Substitutions in a nanobody directed at a clostridial YlbF family regulator

Target, a YlbF family regulator from Clostridia: MRRIDELKKEIIHEILNSEEYREYRRLQSEINRTPDLKRQVDEFRMRNFELQNSENVPDMFAAMENLNKEYADMRNQDIVNRYLMTEITFCRFMRDIYKDIAEAIDIDLDFLG

Starting nanobody, numbered sequentially along the chain: QVQLQESGGGLVQAGGSLRLSCAASGTIFNIKVSGWYRQAPGKERELVAGIPSAGTAVYADSVKGRFTISRDNAKNTVYLQMNSLKPEDTAVYYCAVIAEDVSPSGIAQLYWGQGTQVTVSS

Modelled complex:
Amino acid sequence: MRRIDELKKEIIHEILNSEEYREYRRLQSEINRTPDLKRQVDEFRMRNFELQNSENVPDMFAAMENLNKEYADMRNQDIVNRYLMTEITFCRFMRDIYKDIAEAIDIDLDFLG
Amino acid sequence: QVQLQESGGGLVQAGGSLRLSCAASGTIFNIKVSGWYRQAPGKERELVAGIPSAGTAVYADSVKGRFTISRDNAKNTVYLQMNSLKPEDTAVYYCAVIAEDVSPSGIAQLYWGQGTQVTVSS
């Protein structure tokens, strides 16, 4: 077994024990145990995705404000706000790891132009 | 978190030109729409111009032919070229952006700048 394979297991273990991951998973579990709230969160995500990829929307900013207002009761619940924020925090944590690796290996891709 | 900084405002005589810039900084993954709003004293905020990442720019009727919105994706910067300025263009101009953070959910967020004053004297 190569040393890098051992190190991969160690970093996975550290990621799974990180504050960022544990808080995200704790809140995810709470949302999943509340089917009506999970449904509303999933609906909001779907409609947000559809709107951001829509064509022929004269004022996308007003449309997004209106969508946010429609889901304000759900979005203002503390558990939902915290869940969405911890998801962002964990994704940034993971991206920083990938970024550090990419910077360290410094592969020159200029030839791909 | 995303931060928007407007620049390029100021005092100009009627018939003159200004170029507004809005630089986006922070953890931006993908800008979907950039735009400019303005608000004159005692009036409601109105859309001046918007430019989606894919598609055609849109303009308020009052500025068509005089204002041009453009974007430099490499710099995460949106511009508003304002020509043939009129006293009625006097307002605080706000940059607005709809963008994804790095969320795997793909939820786009709406961000507003703090505004830059444009004053057109007769």

All structures and binding outcomes here are computed predictions, not measurements.

The first candidate, L110G, is expected to weaken binding. In the starting design, L110 of the binder's CDR3 rests against target F61 and E65, and with glycine there is no reliably modeled complex. Removing the leucine probably takes away nonpolar cover for F61. The starting design remains the best design so far.

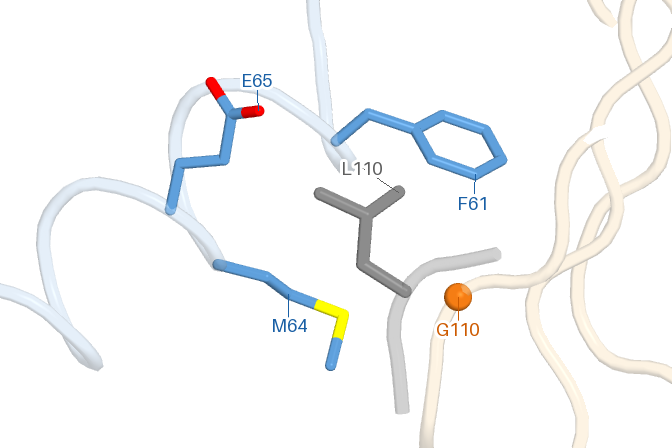
L110G beside target F61, M64 and E65, with the old side chain in gray, the new one in orange and target residues in blue. Dashes in these pictures mark polar contacts in a single prediction; the discussion ignores those that don't recur across predictions.

G35L, in CDR1, is a predicted loss for binding. The glycine only grazes target F61, and the leucine variant cannot be placed on the target with confidence. There may be too little room here for a large side chain, and G35 stays.

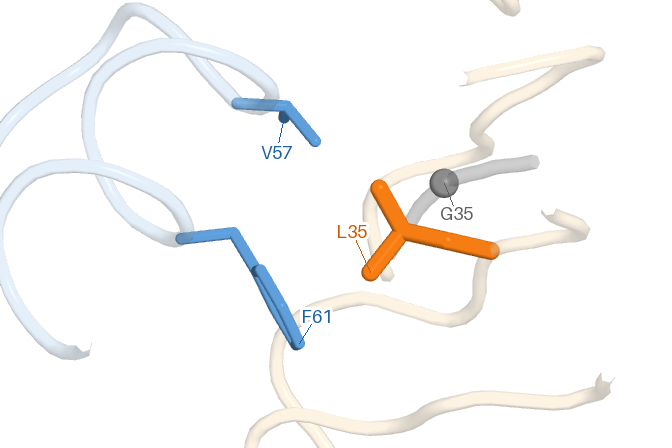
G35L with target V57 and F61.

For D101T, in CDR3, the prediction is likely no change. The aspartate lies against target I88, whereas threonine has no consistent partner. Elsewhere, binder Y37 and L47 lose their contacts with target D59, while V33 and P52 reach target V57 and L47 reaches target P58. These changes may offset one another. The substitution is not kept.

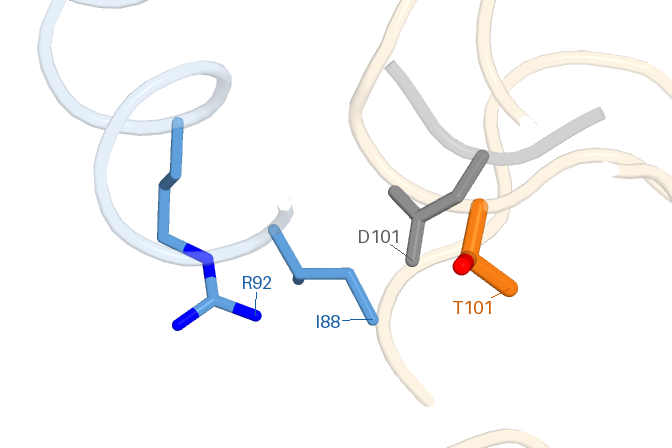
D101T with target I88 and R92.

Following S103T, I107V, A108I and L110R together, predicted binding is reduced. The original CDR3 residues span much of the site: S103 skims target E87, I88 and C91, I107 meets target R45 and N48, A108 meets N48 and Q52, and L110 meets F61 and E65. The candidate yields no dependable pose and is discarded. Arginine may suit F61 less well than leucine does, but no single substitution can be blamed.

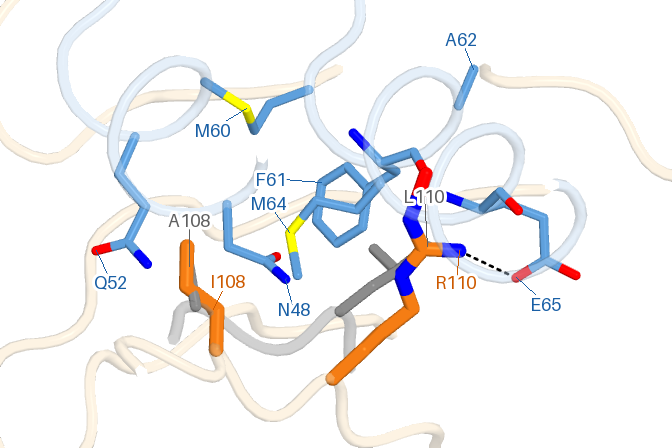
L110R and A108I with target N48, Q52, M60, F61, A62, M64 and E65.

For G106T, the computed verdict is neutral for binding. Both residues hydrogen-bond to target Q52 through the backbone, which plausibly explains why this CDR3 position accepts a small side chain without benefit. Glycine is retained.

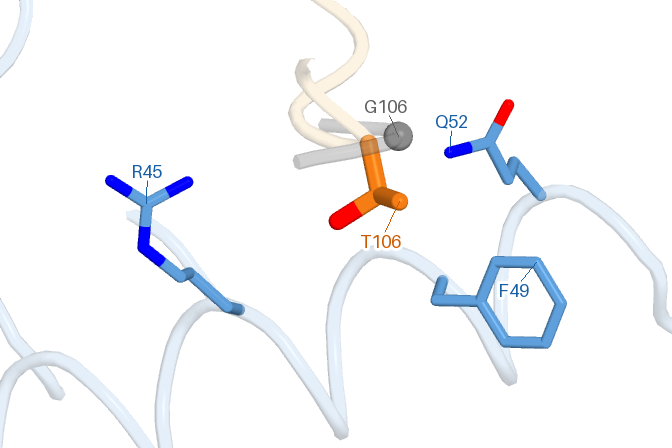
G106T with target R45, F49 and Q52.

P104D is expected to leave binding about as it is. The CDR3 proline sits against target C91, while the aspartate finds no lasting contact. The pose shifts, separating binder L47 from target D59 and I107 from target R45, and breaking the hydrogen bond from G106 to target Q52. The contacts do not explain why these losses cost so little. The candidate is set aside.

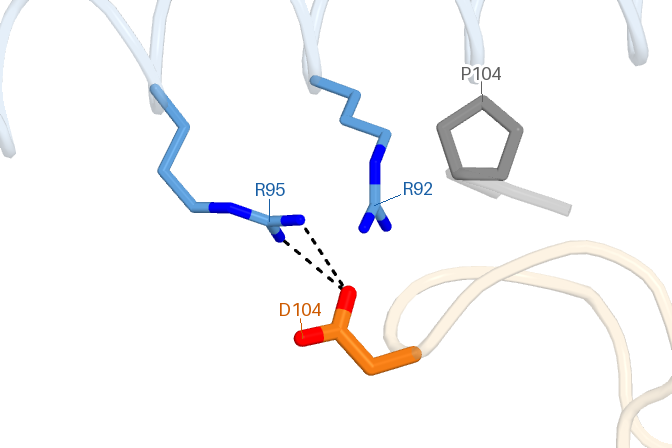
P104D with target R92 and R95, the old binder superposed on the new pose.

The combination of V33S, S34V, V58E and A108H is binding-neutral in the model. In CDR1, S33 keeps target F61 but loses M60, and position 34 still only brushes F61. In CDR2, E58 gives up a marginal contact with target P58. H108 preserves the alanine's backbone hydrogen bond to target N48 and its packing against Q52. New contacts with target E87 and R92 may balance others lost at D59, C91 and Q52. None of these substitutions is carried forward.

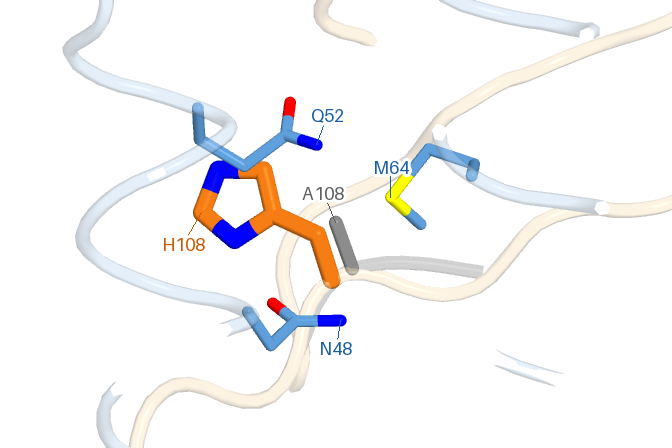
A108H with target N48, Q52 and M64.

For S103P, the prediction is likely better binding. The serine lightly touches target E87, I88 and C91, and the proline only grazes C91, so direct contacts do not account for the gain. Proline restricts the backbone and, next to P104, may hold CDR3 in a shape suited to the site. This candidate becomes the best design so far.

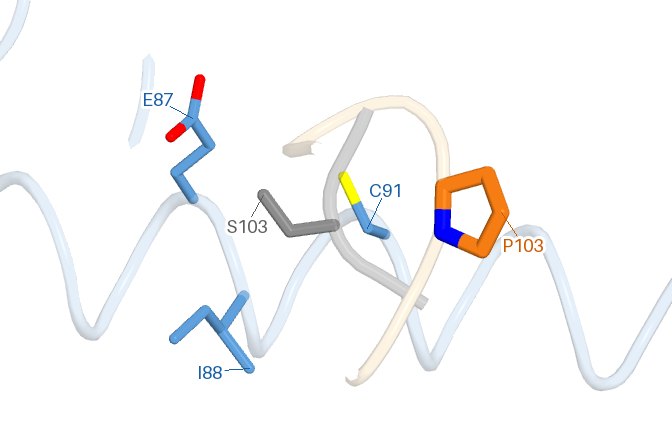
S103P with target E87, I88 and C91.

Following P104I, modeled binding is reduced. The proline contacts target C91, whereas the isoleucine variant has no trustworthy bound pose. Since aspartate is tolerated here in the starting design, the difficulty may lie in the bulky, branched side chain more than in the loss of proline. P104I is dropped.

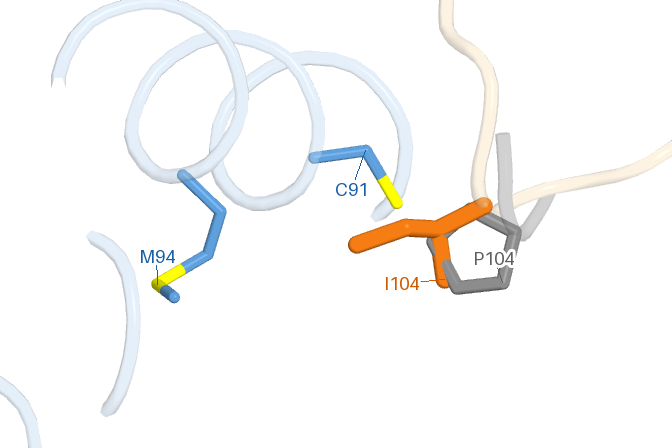
P104I with target C91 and M94.

K32L, in CDR1, is computed to be neutral for binding. Leucine keeps the lysine's contact with target Q52 and adds nonpolar M60. Elsewhere the binder gains contacts with target V57 and P58 but loses others with D59 and R95, apparently an even exchange. K32 stays.

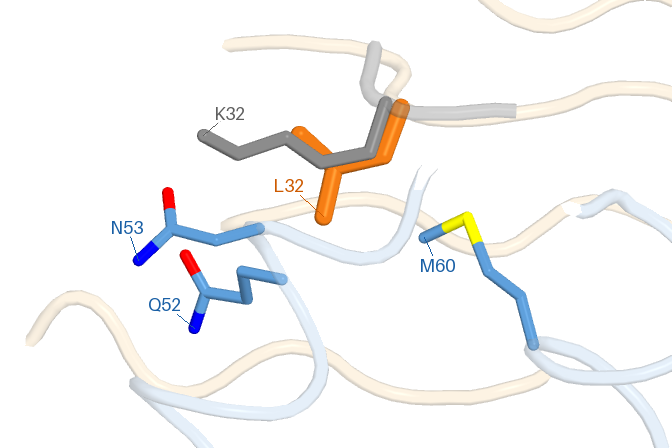
K32L with target Q52, N53 and M60.

Together, K32T, V97L, I98F and A108Y are expected to weaken binding greatly. Beforehand, K32 lies against target Q52, V97 skims F61, I98 fits against M60, F61 and M64, and A108 engages N48 and Q52. Afterward, no credible complex emerges. The new aromatic rings could crowd this closely fitted patch, although the individual effects cannot be separated. The candidate is rejected.

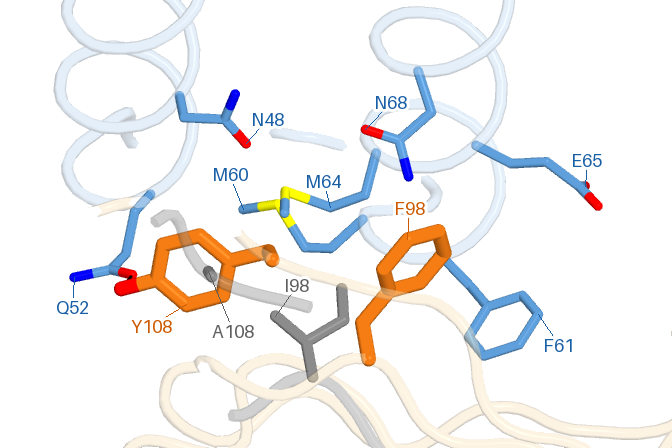
I98F and A108Y with target N48, Q52, M60, F61, M64, E65 and N68.

V102E is a predicted gain for binding. The CDR3 glutamate retains the valine's packing against target C91 and R92 and adds salt bridges to R92 and R95, while binder D101 gives up its own bridge to R92. Glutamate seems to suit this basic stretch of helix because its methylene groups can pack while its carboxylate reaches both arginines. V102E joins S103P in the best design so far.

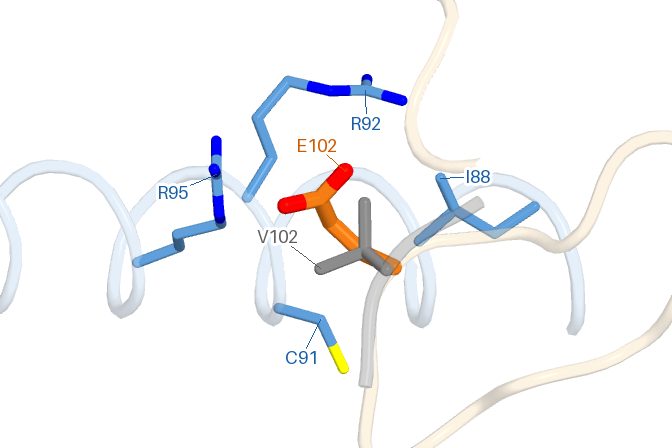
V102E with target I88, C91, R92 and R95.

For I107P, the prediction is likely much worse binding. The isoleucine leans on target R45, and with proline the binder has no well-defined placement. Proline may both remove that packing and distort the backbone between G106 and A108, which hydrogen-bond to the target in the starting complex. I107 is retained.

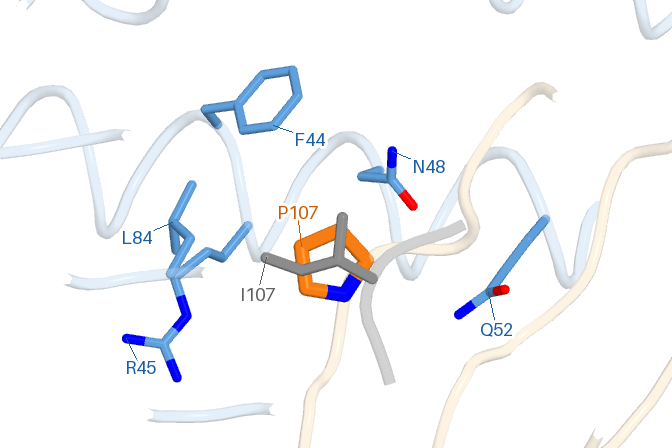
I107P with target F44, R45, N48, Q52 and L84.

Following D101N, predicted binding is essentially unaltered. Aspartate and asparagine both rest on target I88. With binder E102 now supplying the salt bridges, a charge at position 101 appears dispensable. The substitution is not adopted.

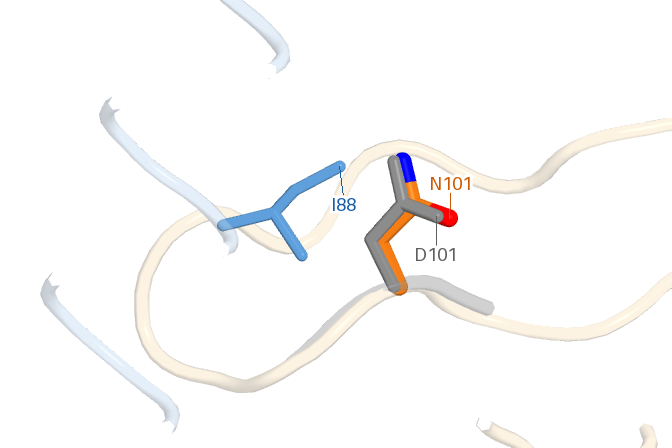
D101N with target I88.

For S105N, the computed verdict is stabilizing for binding. The asparagine maintains the serine's contact with target E87 and gains a backbone hydrogen bond to target R45. Because that bond involves the main chain, the side chain may help indirectly, by settling this part of CDR3 between the two target residues. S105N is added to the best design so far.

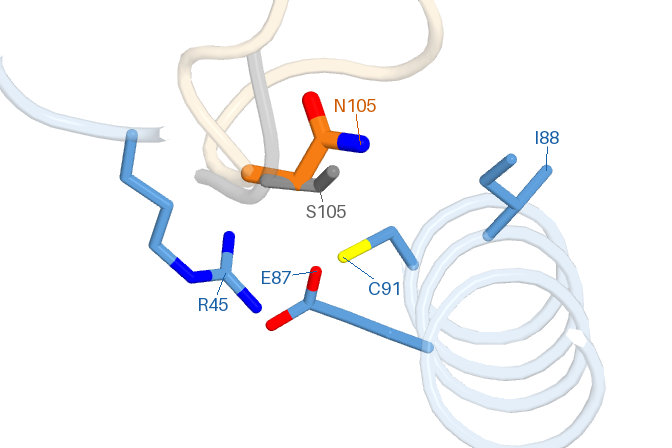
S105N with target R45, E87, I88 and C91.

The combination of F29Y, S34G, D101L and P104D is a modeled gain for binding. In CDR1, Y29 loses the phenylalanine's contact with target R95, and position 34 remains at the fringe of F61. In CDR3, L101 keeps target I88, a natural partner for leucine, and adds a backbone hydrogen bond to R92, while D104 trades packing against C91 for a salt bridge to R95. Binder T27 now engages target R92 as E102 releases it, and P103 settles against R95. The new salt bridge may contribute, but P104D alone is neutral in the starting design, so credit belongs to the set. All four substitutions are carried forward.

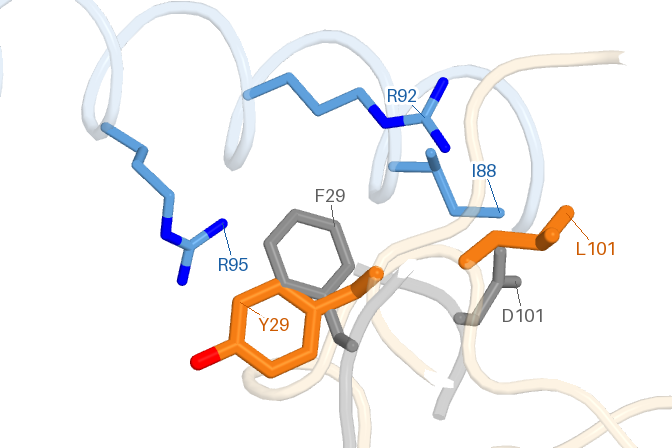
D101L and F29Y with target I88, R92 and R95.

For E102W, the prediction is likely far worse binding. Tryptophan lies against target I88, R92 and R95, but lacks the glutamate's salt bridge to R95 and its contact with C91. The backbone hydrogen bonds from binder T27 and L101 to target R92 also disappear, as does the packing of P103 against R95. A different T27 hydrogen bond to R92 and a contact between I107 and target N48 do not compensate. Charge and fit appear to matter more here than bulk, and E102 stays.

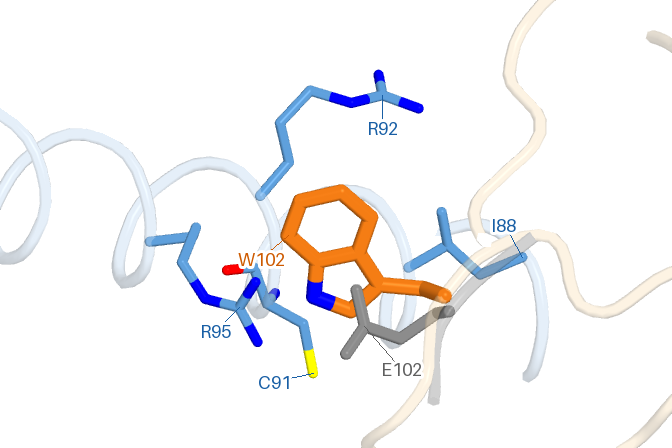
E102W with target I88, C91, R92 and R95.

Following A108L, computed binding is about the same. Leucine preserves the backbone hydrogen bond to target N48 and the contact with Q52, and also reaches M64. The binder gains contacts with target V57 and P58 but loses hydrogen bonds to N53 and D59, which may cancel the extra packing. Alanine is kept.

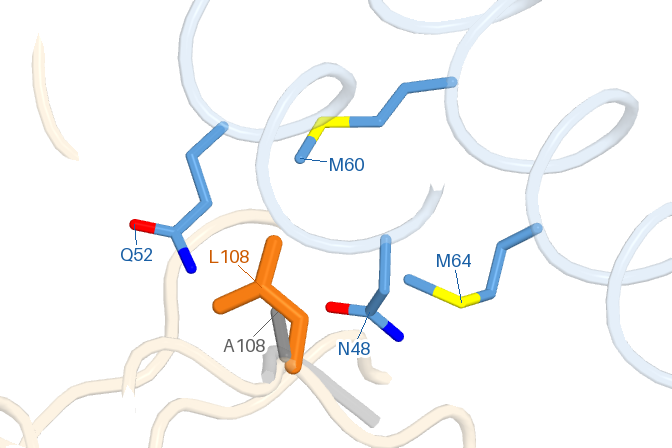
A108L with target N48, Q52, M60 and M64.

E100I is predicted to be neutral for binding. Either residue makes only glancing contact with target Q52, suggesting that this CDR3 side chain contributes little to the interface. The substitution is not carried forward.

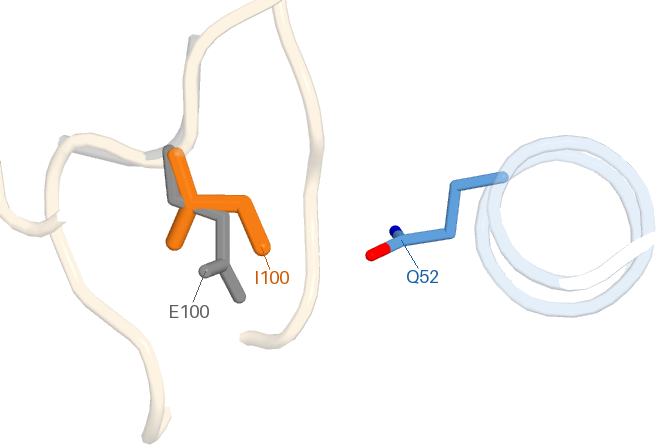
E100I with target Q52.

The best design overall carries F29Y, S34G, D101L, V102E, S103P, P104D and S105N. It is predicted to bind far better than the starting nanobody, with moderate confidence in its modeled interface.

Final sequence: QVQLQESGGGLVQAGGSLRLSCAASGTIYNIKVGGWYRQAPGKERELVAGIPSAGTAVYADSVKGRFTISRDNAKNTVYLQMNSLKPEDTAVYYCAVIAELEPDNGIAQLYWGQGTQVTVSS

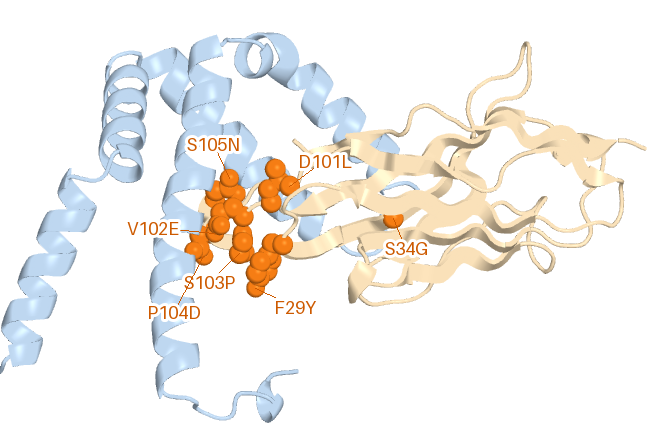
The final complex, with the target in pale blue, the binder in pale orange and the side chains that differ from the start as orange spheres.

The predictions favor a binder that covers the target's nonpolar M60, F61 and M64 with hydrophobic side chains, supplied here by V33, Y37, L47, A96 and I98. Around that patch, binder Y37 hydrogen-bonds to target D59, binder K32 hydrogen-bonds to target N53, and binder R45 forms a salt bridge with target E65, against which L110 also rests. Toward the basic helix bearing target R92 and R95, they favor acidic residues, most clearly glutamate at binder position 102, together with proline at 103. L101 and D104 are supported only as part of a combination. Further along CDR3, they favor asparagine at 105, isoleucine at 107 against target R45 and L84, and a backbone able to hydrogen-bond to target R45, N48 and Q52.

Binder positions 32, 100, 101, 106 and 108 tolerate the single substitutions tried, although added nonpolar contact at 32 or 108 brings no predicted benefit. The predictions argue against leucine at 35, isoleucine at 104, glycine at 110 and the combined substitutions that include I108 and R110. They argue most strongly against tryptophan at 102, proline at 107 and the combination that puts aromatic rings at 98 and 108.